# Substitutions in a nanobody against a bacterial AMMECR1 domain-containing protein

Target, a bacterial AMMECR1 domain-containing protein: MQGKQEDAYVALARRTVEEYVRTGRQIPVPDDLPEEMYEERAGAFVSIKIKIKPAEVATDGNNYNAQSESSLRLRGCIGTIRAVQSCIAQEIIHNAVSAAVKDPRFEPIVREELDRLVISVDILGDMEPIQSEAQLDVARYGVVVTNGYRRGLLLPNLEGVDTVEEQVAIAKQKAGIGLQEDVQMERFEVVRHS

Starting nanobody, numbered sequentially along the chain: EVQLQASGGGLVQAGGSLRLSCAASGSNIRVFGWAWYRQSPGKERELVAKSVAKLIRLADSVKGRFTISNDAAKNTVDLQMNSLKPEDTAVYYCNALAATIDSVPDGADNVWGQGTQVTVSS

A model of the two together, with the target as the first chain:
Amino acid sequence: MQGKQEDAYVALARRTVEEYVRTGRQIPVPDDLPEEMYEERAGAFVSIKIKIKPAEVATDGNNYNAQSESSLRLRGCIGTIRAVQSCIAQEIIHNAVSAAVKDPRFEPIVREELDRLVISVDILGDMEPIQSEAQLDVARYGVVVTNGYRRGLLLPNLEGVDTVEEQVAIAKQKAGIGLQEDVQMERFEVVRHS
Amino acid sequence: EVQLQASGGGLVQAGGSLRLSCAASGSNIRVFGWAWYRQSPGKERELVAKSVAKLIRLADSVKGRFTISNDAAKNTVDLQMNSLKPEDTAVYYCNALAATIDSVPDGADNVWGQGTQVTVSS
């Protein structure tokens, strides 16, 4: 366990969250990152989950003796579909701050939570137009569906999304597009750092 | 934050029925899919039923006996279990695929409820 090092993308996000929560200051881009983080641009999602203590899982009266080992809960997730910043490092830093304190679904992260955070960073590849669902794969590709100004996205490799039909249907619902309405579709790959 | 609360488990005689319910709570949450899984001692967790964007799938072992339904306005899912057999004895877990409504936080993740015991006696 102690022989594993944290992924450089995750480490940058963690460092950013910790500094911002402790001081209110967003870090400048460090000089110790992989070269691609300075040289390339991409959309990025920073996802923050929090470890739930066993007592918190077991307190509702419905969980007798068969508790799930999954004790993680979503704590914040903010990202960009296309690069907005000058490089991947800046994209991660800005989105890490936003995931930590600007996600409207959650209160800002507080200092006492920092050592329970589990962070992942998704780097999005370029969007490719496609002609049919046959060009999708729920494990490999995310999908973007568009009808006019309505646009919805779903990431690949989501537990519980087992078919392309499900993936496209959810993306449509996120965009307010009816399931029977025609859409333009794009696919993209994601590299997850966790 | 998103939390799931499951209820409806218990002890029932073979041939009987139970209705499990699961509710998602949280602000600005939208649930796109629901699933029920179960796990018996010594076995891996298995899918029982799922409802994702109105697409329904049931495990072969429960077809004709179980029905999944959801209420989007209440953010709830139910599993109606009829003609229960001792083999249905397990801890049942609900799962929701949830995301925000707006486009900025496009992440989605599975949220798990606590398990609820169903015991079917012969």
């Amino acid at each position: 366990m102690q022989g594993k090092q944290e992924d450089a993308y995750v480490a940058l996000a963690r460092r950013t969250v910790e500094e911002y929560v402790r001081t209110g200051r967003q870090i400048p881009v460090p000089d110790d990152l992989p070269e691609e983080m300075y040289e390339e641009r991409a959309g990025a999602f920073v996802s923050i989950k929090i470890k739930i203590k066993p007592a918190e899982v077991a307190t509702d009266g419905n969980n007798y003796n068969a508790q799930s080992e999954s004790s993680l809960r979503l704590r914040g997730c903010i990202g960009t579909i296309r690069a907005v910043q000058s490089c991947i490092a800046q994209e991660i830093i800005h989105n890490a701050v936003s995931a930590a304190v600007k996600d409207p679904r959650f209160e800002p992260i507080v200092r006492e939570e920092l050592d329970r955070l589990v962070i992942s960073v998704d780097i999005l590849g370029d969007m490719e137009p496609i002609q049919s669902e046959a060009q999708l794969d729920v494990a490999r590709y995310g999908v973007v569906v568009t009808n006019g100004y309505r646009r919805g996205l779903l990431l690949p490799n989501l537990e519980g999304v087992d078919t392309v039909e499900e993936q496209v249907a959810i993306a449509k619902q996120k965009a307010g597009i009816g399931l029977q309405e025609d859409v333009q579709m794009e696919r993209f790959e994601v590299v997850r750092h966790s | 934050e998103v939390q799931l609360q499951a209820s409806g488990g218990g002890l029932v005689q073979a041939g009987g029925s139970l209705r499990l319910s699961c509710a998602a709570s949280g602000s600005n949450i939208r649930v796109f899919g629901w699933a029920w899984y179960r796990q018996s001692p010594g076995k891996e967790r298995e899918l029982v039923a799922k409802s994702v964007a109105k697409l329904i799938r049931l495990a072969d072992s429960v077809k004709g006996r179980f029905t999944i339904s959801n209420d989007a306005a209440k953010n709830t899912v139910d599993l109606q279990m009829n003609s229960l057999k001792p083999e249905d004895t397990a801890v049942y877990y609900c799962n929701a695929l949830a995301a925000t409504i707006d486009s900025v936080p496009d992440g989605a993740d599975n949220v798990w409820g606590q398990g609820t015991q169903v015991t079917v006696s012969s």

All structures and binding outcomes described here were predicted by computer, and none was measured.

## D106K

D106K, in CDR3, was expected to leave binding about the same. The lysine kept the aspartate's backbone hydrogen bond to target K174 and added packing against target C77 and I78 as the pose shifted. A backbone bond can survive a change of side chain, which may explain why reversing the charge mattered so little. The starting design was retained.

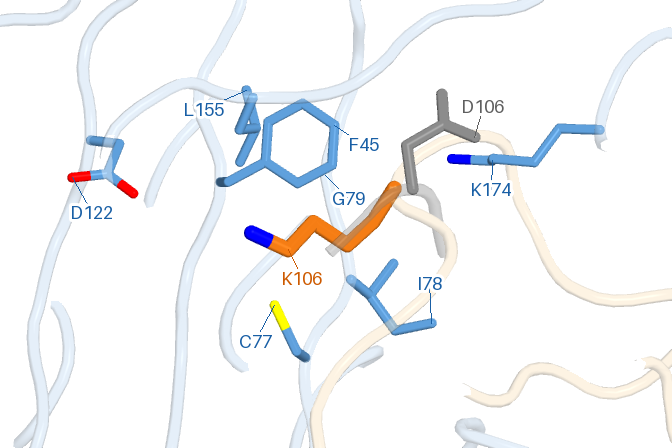
D106K near target C77, I78 and K174, with the old side chain in gray, the new one in orange and target residues in blue. Here and below, any dashes link polar atoms that lie close in one sampled model; the text counts only contacts that most of the models share.

## T100W

For T100W, also in CDR3, no real change was expected. Tryptophan lay against target R105 as threonine had, so its large ring found no new partner. The backbone bond to target K174 passed from binder D106 to G107, and binder D109 lost its salt bridge with target K49. The substitution was not kept.

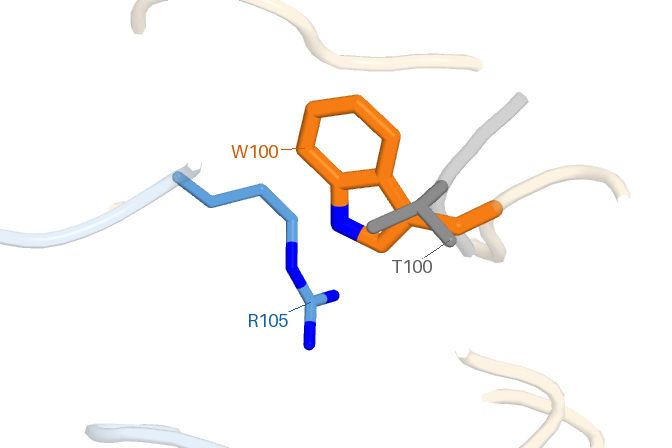
T100W beside target R105.

## R57K+L97Y

Together, R57K and L97Y were expected neither to help nor to hurt. In CDR2, lysine failed to maintain the arginine's salt bridge with target D162. In CDR3, tyrosine packed against target V161 and I170, which leucine had only grazed. The pose moved, and binder V104 left target I78. Gains and losses may have cancelled, and the starting design remained the best design so far.

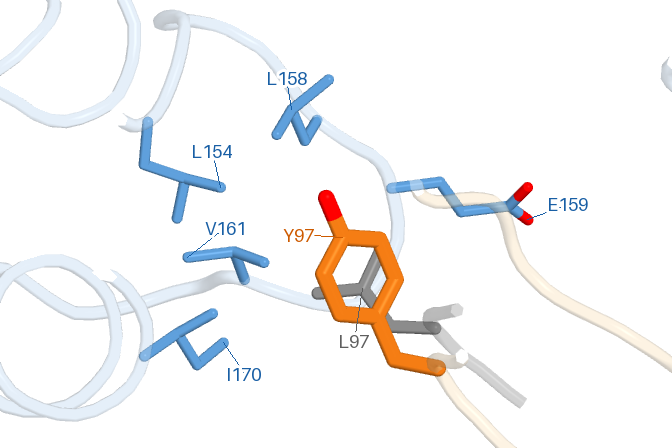
L97Y among target E159, V161 and I170.

## N28F+K50H

The N28F+K50H mutant was expected to hurt binding and was discarded. It could not be placed on the target with confidence. Binder N28, in CDR1, had made no stable contact, whereas K50, in CDR2, had bonded to the backbone of target G160 and formed salt bridges with target D162 and E166. Histidine is shorter and mostly uncharged, making it the likelier cause, although neither substitution was tried alone.

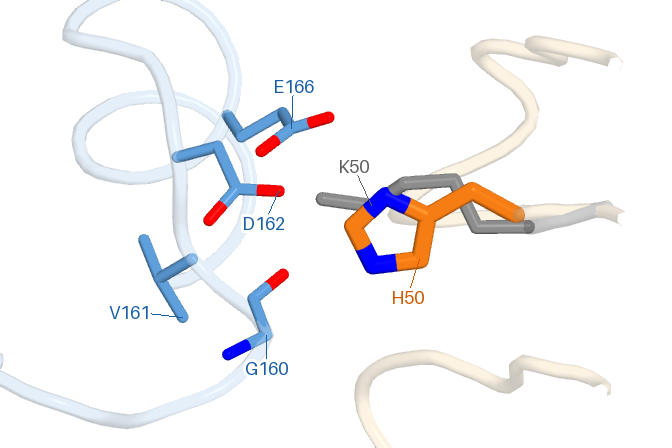
K50H near target G160, D162 and E166, with the mutant laid onto the earlier design's pose.

## L55I+P105F

L55I+P105F was expected to help, and it became the best design so far. Isoleucine in CDR2 preserved the leucine's packing against target E165 and E166. In CDR3, proline had only skimmed target F45, C77 and I78, while phenylalanine settled against target G79 and T80. Binder W112 also reached target E159, although binder R57 lost its salt bridge and V104 its packing. The broad aromatic ring offered a plausible explanation, but its effect could not be separated from that of L55I.

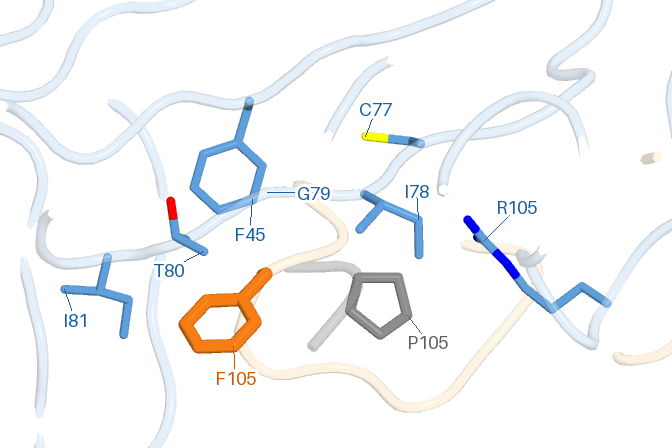
P105F beside target I78, G79, T80 and I81.

## N110D

The CDR3 substitution N110D was expected to hurt greatly, and no reliable pose emerged. Asparagine had packed against target E159 and hydrogen-bonded to its backbone. Aspartate has nearly the same shape, but it cannot donate a side-chain hydrogen bond and would bring a negative charge next to the glutamate. Either difference could have been responsible, and asparagine was retained.

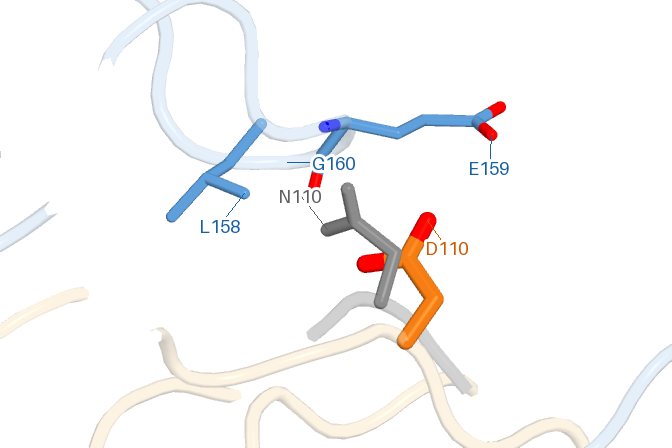
N110D next to target L158, E159 and G160.

## F32L

In CDR1, F32L was expected to help and was carried forward. Leucine packed against the same helical target residues as phenylalanine: I170, Q173 and K174. Around it, binder R30 and S103 gained hydrogen bonds involving target K174, and binder E1 gained packing against target F106. The smaller side chain may have let the neighbouring loops sit more comfortably against the helix.

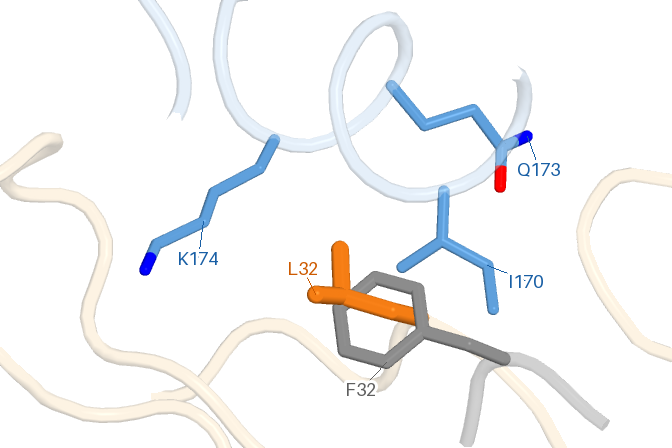
F32L against target I170, Q173 and K174.

## L32W+G107L

Combining L32W with G107L was expected to hurt. Tryptophan reached the same target residues as leucine, but the pose shifted and binder R30 lost its bonds to the backbone of target Q173 and K174. In CDR3, G107 had made backbone hydrogen bonds with target C77 and R105, which the new leucine exchanged for packing against target F45, C77 and L155. Added bulk at either position could have displaced the loops, and neither substitution was kept.

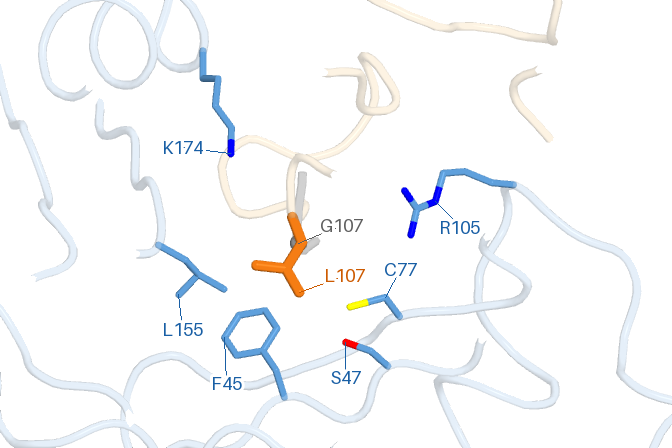
G107L among target F45, C77, R105 and L155.

## A108I

A108I was expected to help, giving a new best design so far. This CDR3 alanine had made only glancing contact with the target, whereas isoleucine packed against target L154 and K174. The branched side chain probably filled nonpolar space that a methyl group could not. Binder E1 and V2 also gained polar contacts with target R73, while binder L97, S103 and W112 lost contacts elsewhere.

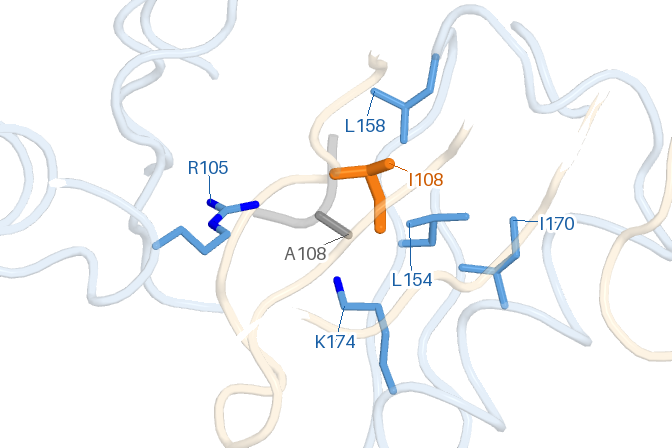
A108I near target L154, L158, I170 and K174.

## V52Y+I55R

A large loss of binding was expected from V52Y+I55R, which gave no dependable pose and was dropped. Both positions, in CDR2, had rested on a target helix, valine against E166 and I170 and isoleucine against E165 and E166. Arginine might seem suited to those glutamates, but both replacements were much larger and may have crowded the surface. Their separate effects remained unknown.

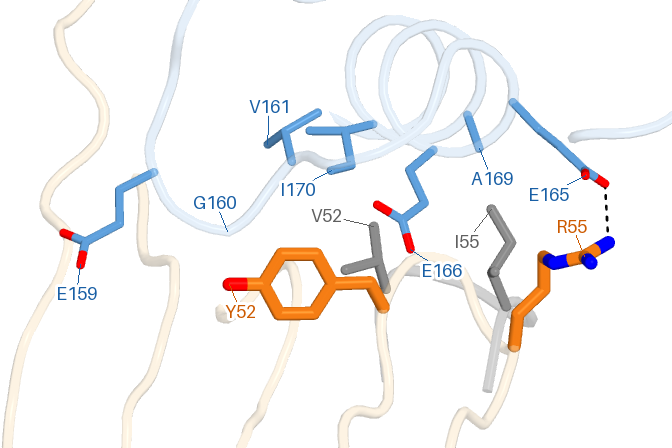
V52Y+I55R along target E165, E166, A169 and I170.

## L32F+T100V

L32F+T100V was expected to hurt, so it was set aside. The restored phenylalanine had the same partners as leucine, while valine kept the threonine's contact with target R105 but not with target P104. The pose shifted, and binder G107 lost its backbone bond with target C77. The result agreed with the earlier preference for leucine at binder position 32, though T100V may have contributed.

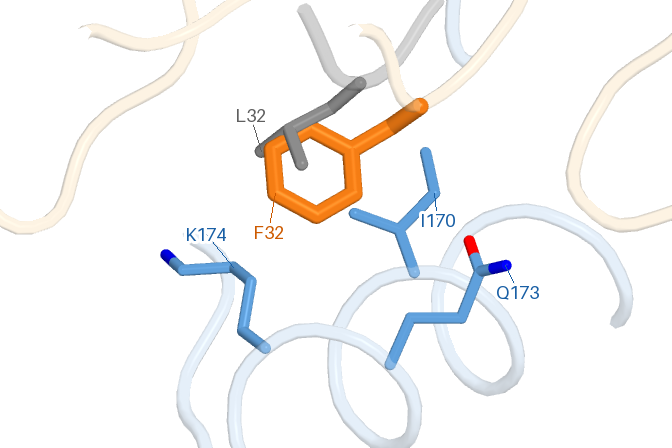
L32F beside target I170, Q173 and K174.

## R30N+L97I

R30N+L97I was expected to hurt severely and was not adopted. In CDR1, the shorter asparagine lost the arginine's hydrogen bond to the backbone of target Q173, while isoleucine in CDR3 lay against target G160 as leucine had. Binder L32 also lost contact with target I170, and new contacts from binder F105 and D106 did not compensate. The loss of arginine's reach was a plausible cause, but a role for L97I could not be excluded.

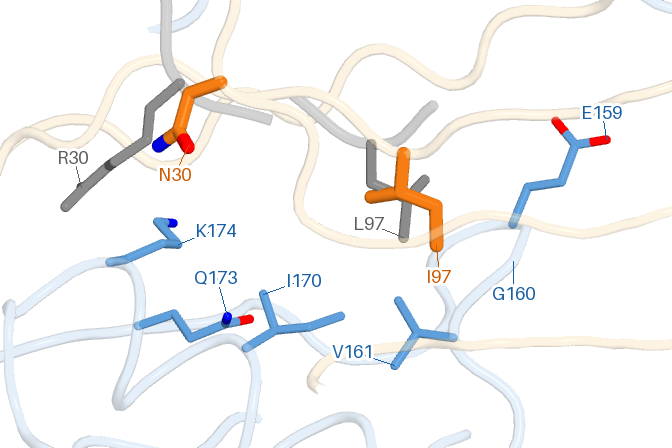
R30N+L97I with target G160, I170, Q173 and K174.

## R57Y

On its own, R57Y was expected to hurt. The arginine, again paired with target D162 in the best design so far, gave way to a tyrosine with no stable target contact. Binder K50 also lost packing against target E166, and binder L32 against target I170. A neutral ring probably suited this acidic patch poorly, and arginine stayed.

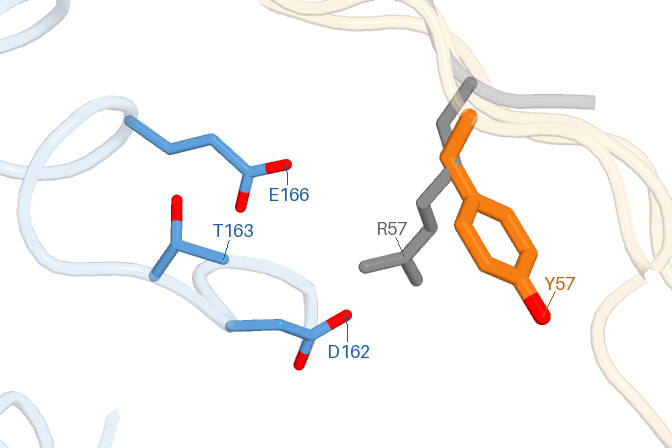
R57Y near target D162, T163 and E166.

## A53G+T100A

The A53G+T100A mutant was expected to help, and both substitutions were carried forward. Glycine in CDR2 weakened the alanine's contact with target L179, while the new CDR3 alanine packed against target P104 and R105 just as threonine had. The gains appeared in CDR1, where I29 met target R105, R30 packed against target K174, and L32 made a backbone bond to target Q173. The loops may have settled differently, but the contacts did not reveal which substitution mattered.

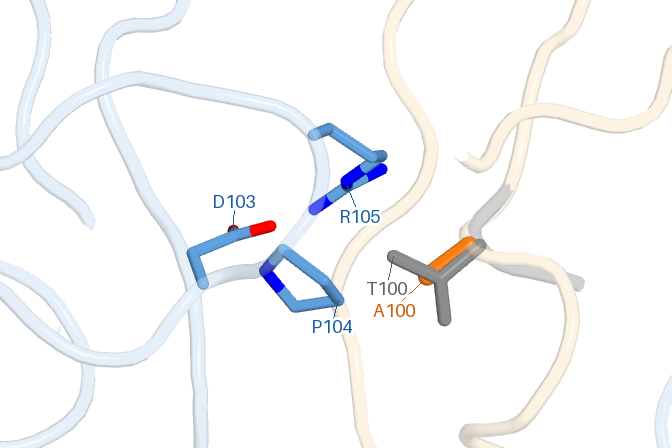
T100A beside target D103, P104 and R105.

## S103I

Little difference was expected from S103I in CDR3. Serine had scarcely reached target K174, whereas isoleucine packed against target I78 and P104. Binder F105 also met target L153, and binder D106 formed a salt bridge with target K174. The contacts did not explain why these additions brought no benefit, and serine was kept.

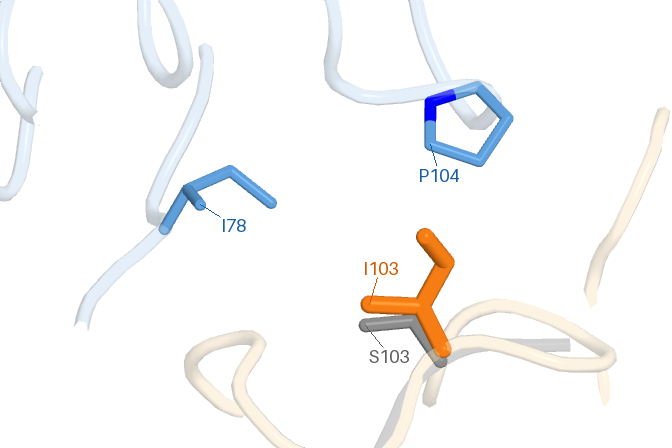
S103I between target I78 and P104.

## R57K+A98V

R57K+A98V was expected to have essentially no effect and was not retained. Lysine held neither of the arginine's salt bridges, with target D162 and E166, and binder L32 lost its backbone bond to target Q173. Valine in CDR3 preserved the alanine's backbone bond to target R105. Both mutants containing R57K were thus tolerated, unlike R57Y, suggesting that positive charge here mattered more than a fixed salt bridge, although lysine was never tried alone.

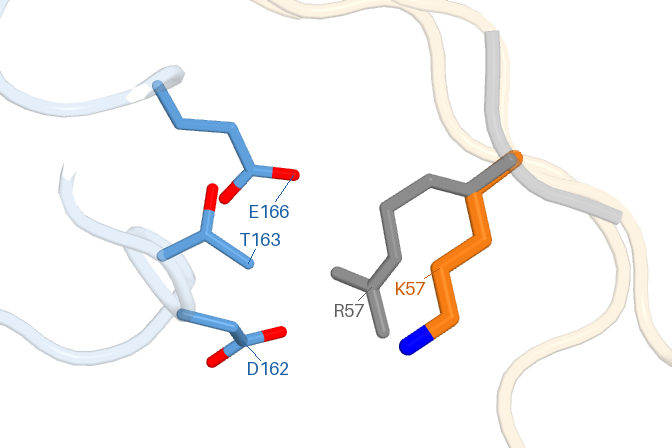
R57K near target D162, T163 and E166.

## D106S

With D106S, binding was expected to stay about level, and aspartate was retained. Serine gave up the packing and salt bridge with target R105 but kept the backbone bond to target K174, against which binder R30 no longer packed. As with D106K, this position appeared to contribute mainly through its backbone.

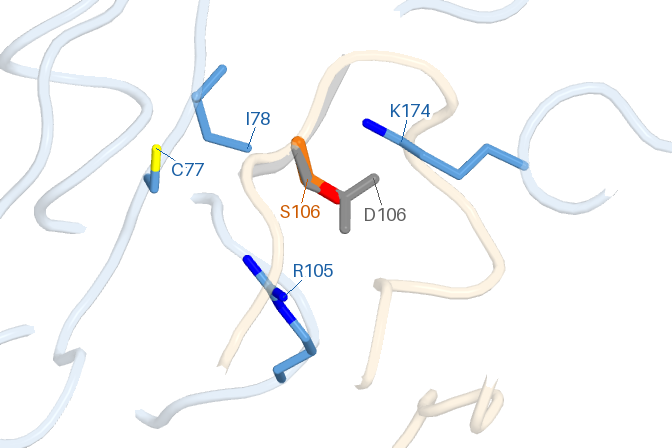
D106S near target C77, I78, R105 and K174.

## The overall best design

The best design carried F32L+A53G+L55I+T100A+P105F+A108I. It was predicted to bind far better than the starting nanobody, and its interface was modelled with confidence.

Final sequence: EVQLQASGGGLVQAGGSLRLSCAASGSNIRVLGWAWYRQSPGKERELVAKSVGKIIRLADSVKGRFTISNDAAKNTVDLQMNSLKPEDTAVYYCNALAAAIDSVFDGIDNVWGQGTQVTVSS

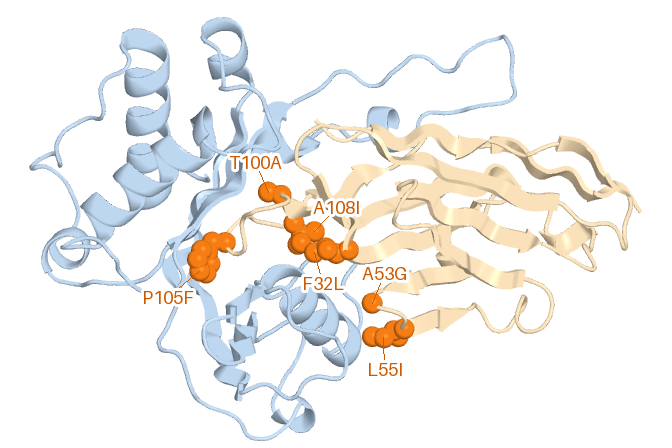
The final complex, with the target in pale blue, the binder in pale orange and side chains differing from the start as orange spheres.

## What the predictions favored

Along the target helix spanning E165 to K174, the predictions favored compact aliphatic side chains, with leucine at binder position 32, valine at 52 and isoleucine at 55. Binder R30 supplied a long hydrogen-bond donor to the backbone of target Q173 and K174. The acidic patch at target D162 and E166 appeared to suit positive charge at binder positions 50 and 57, while target E159 was better served by a neutral donor, asparagine, at binder position 110.

In CDR3, the clearest gain came from isoleucine at position 108, against target L154. The best design also had phenylalanine at 105, against target I81, and glycine at 107, whose backbone bonded to target C77 and R105. Alanine sufficed at binder position 100, and positions 103 and 106 tolerated the replacements tried.

The predictions argued most directly against aspartate at binder position 110, tyrosine at 57 and an aromatic ring at 32. Paired substitutions also cautioned, less conclusively, against replacing binder R30 or K50 and against adding bulk at 52, 55 or 107. Extra contacts alone did not guarantee better predicted binding.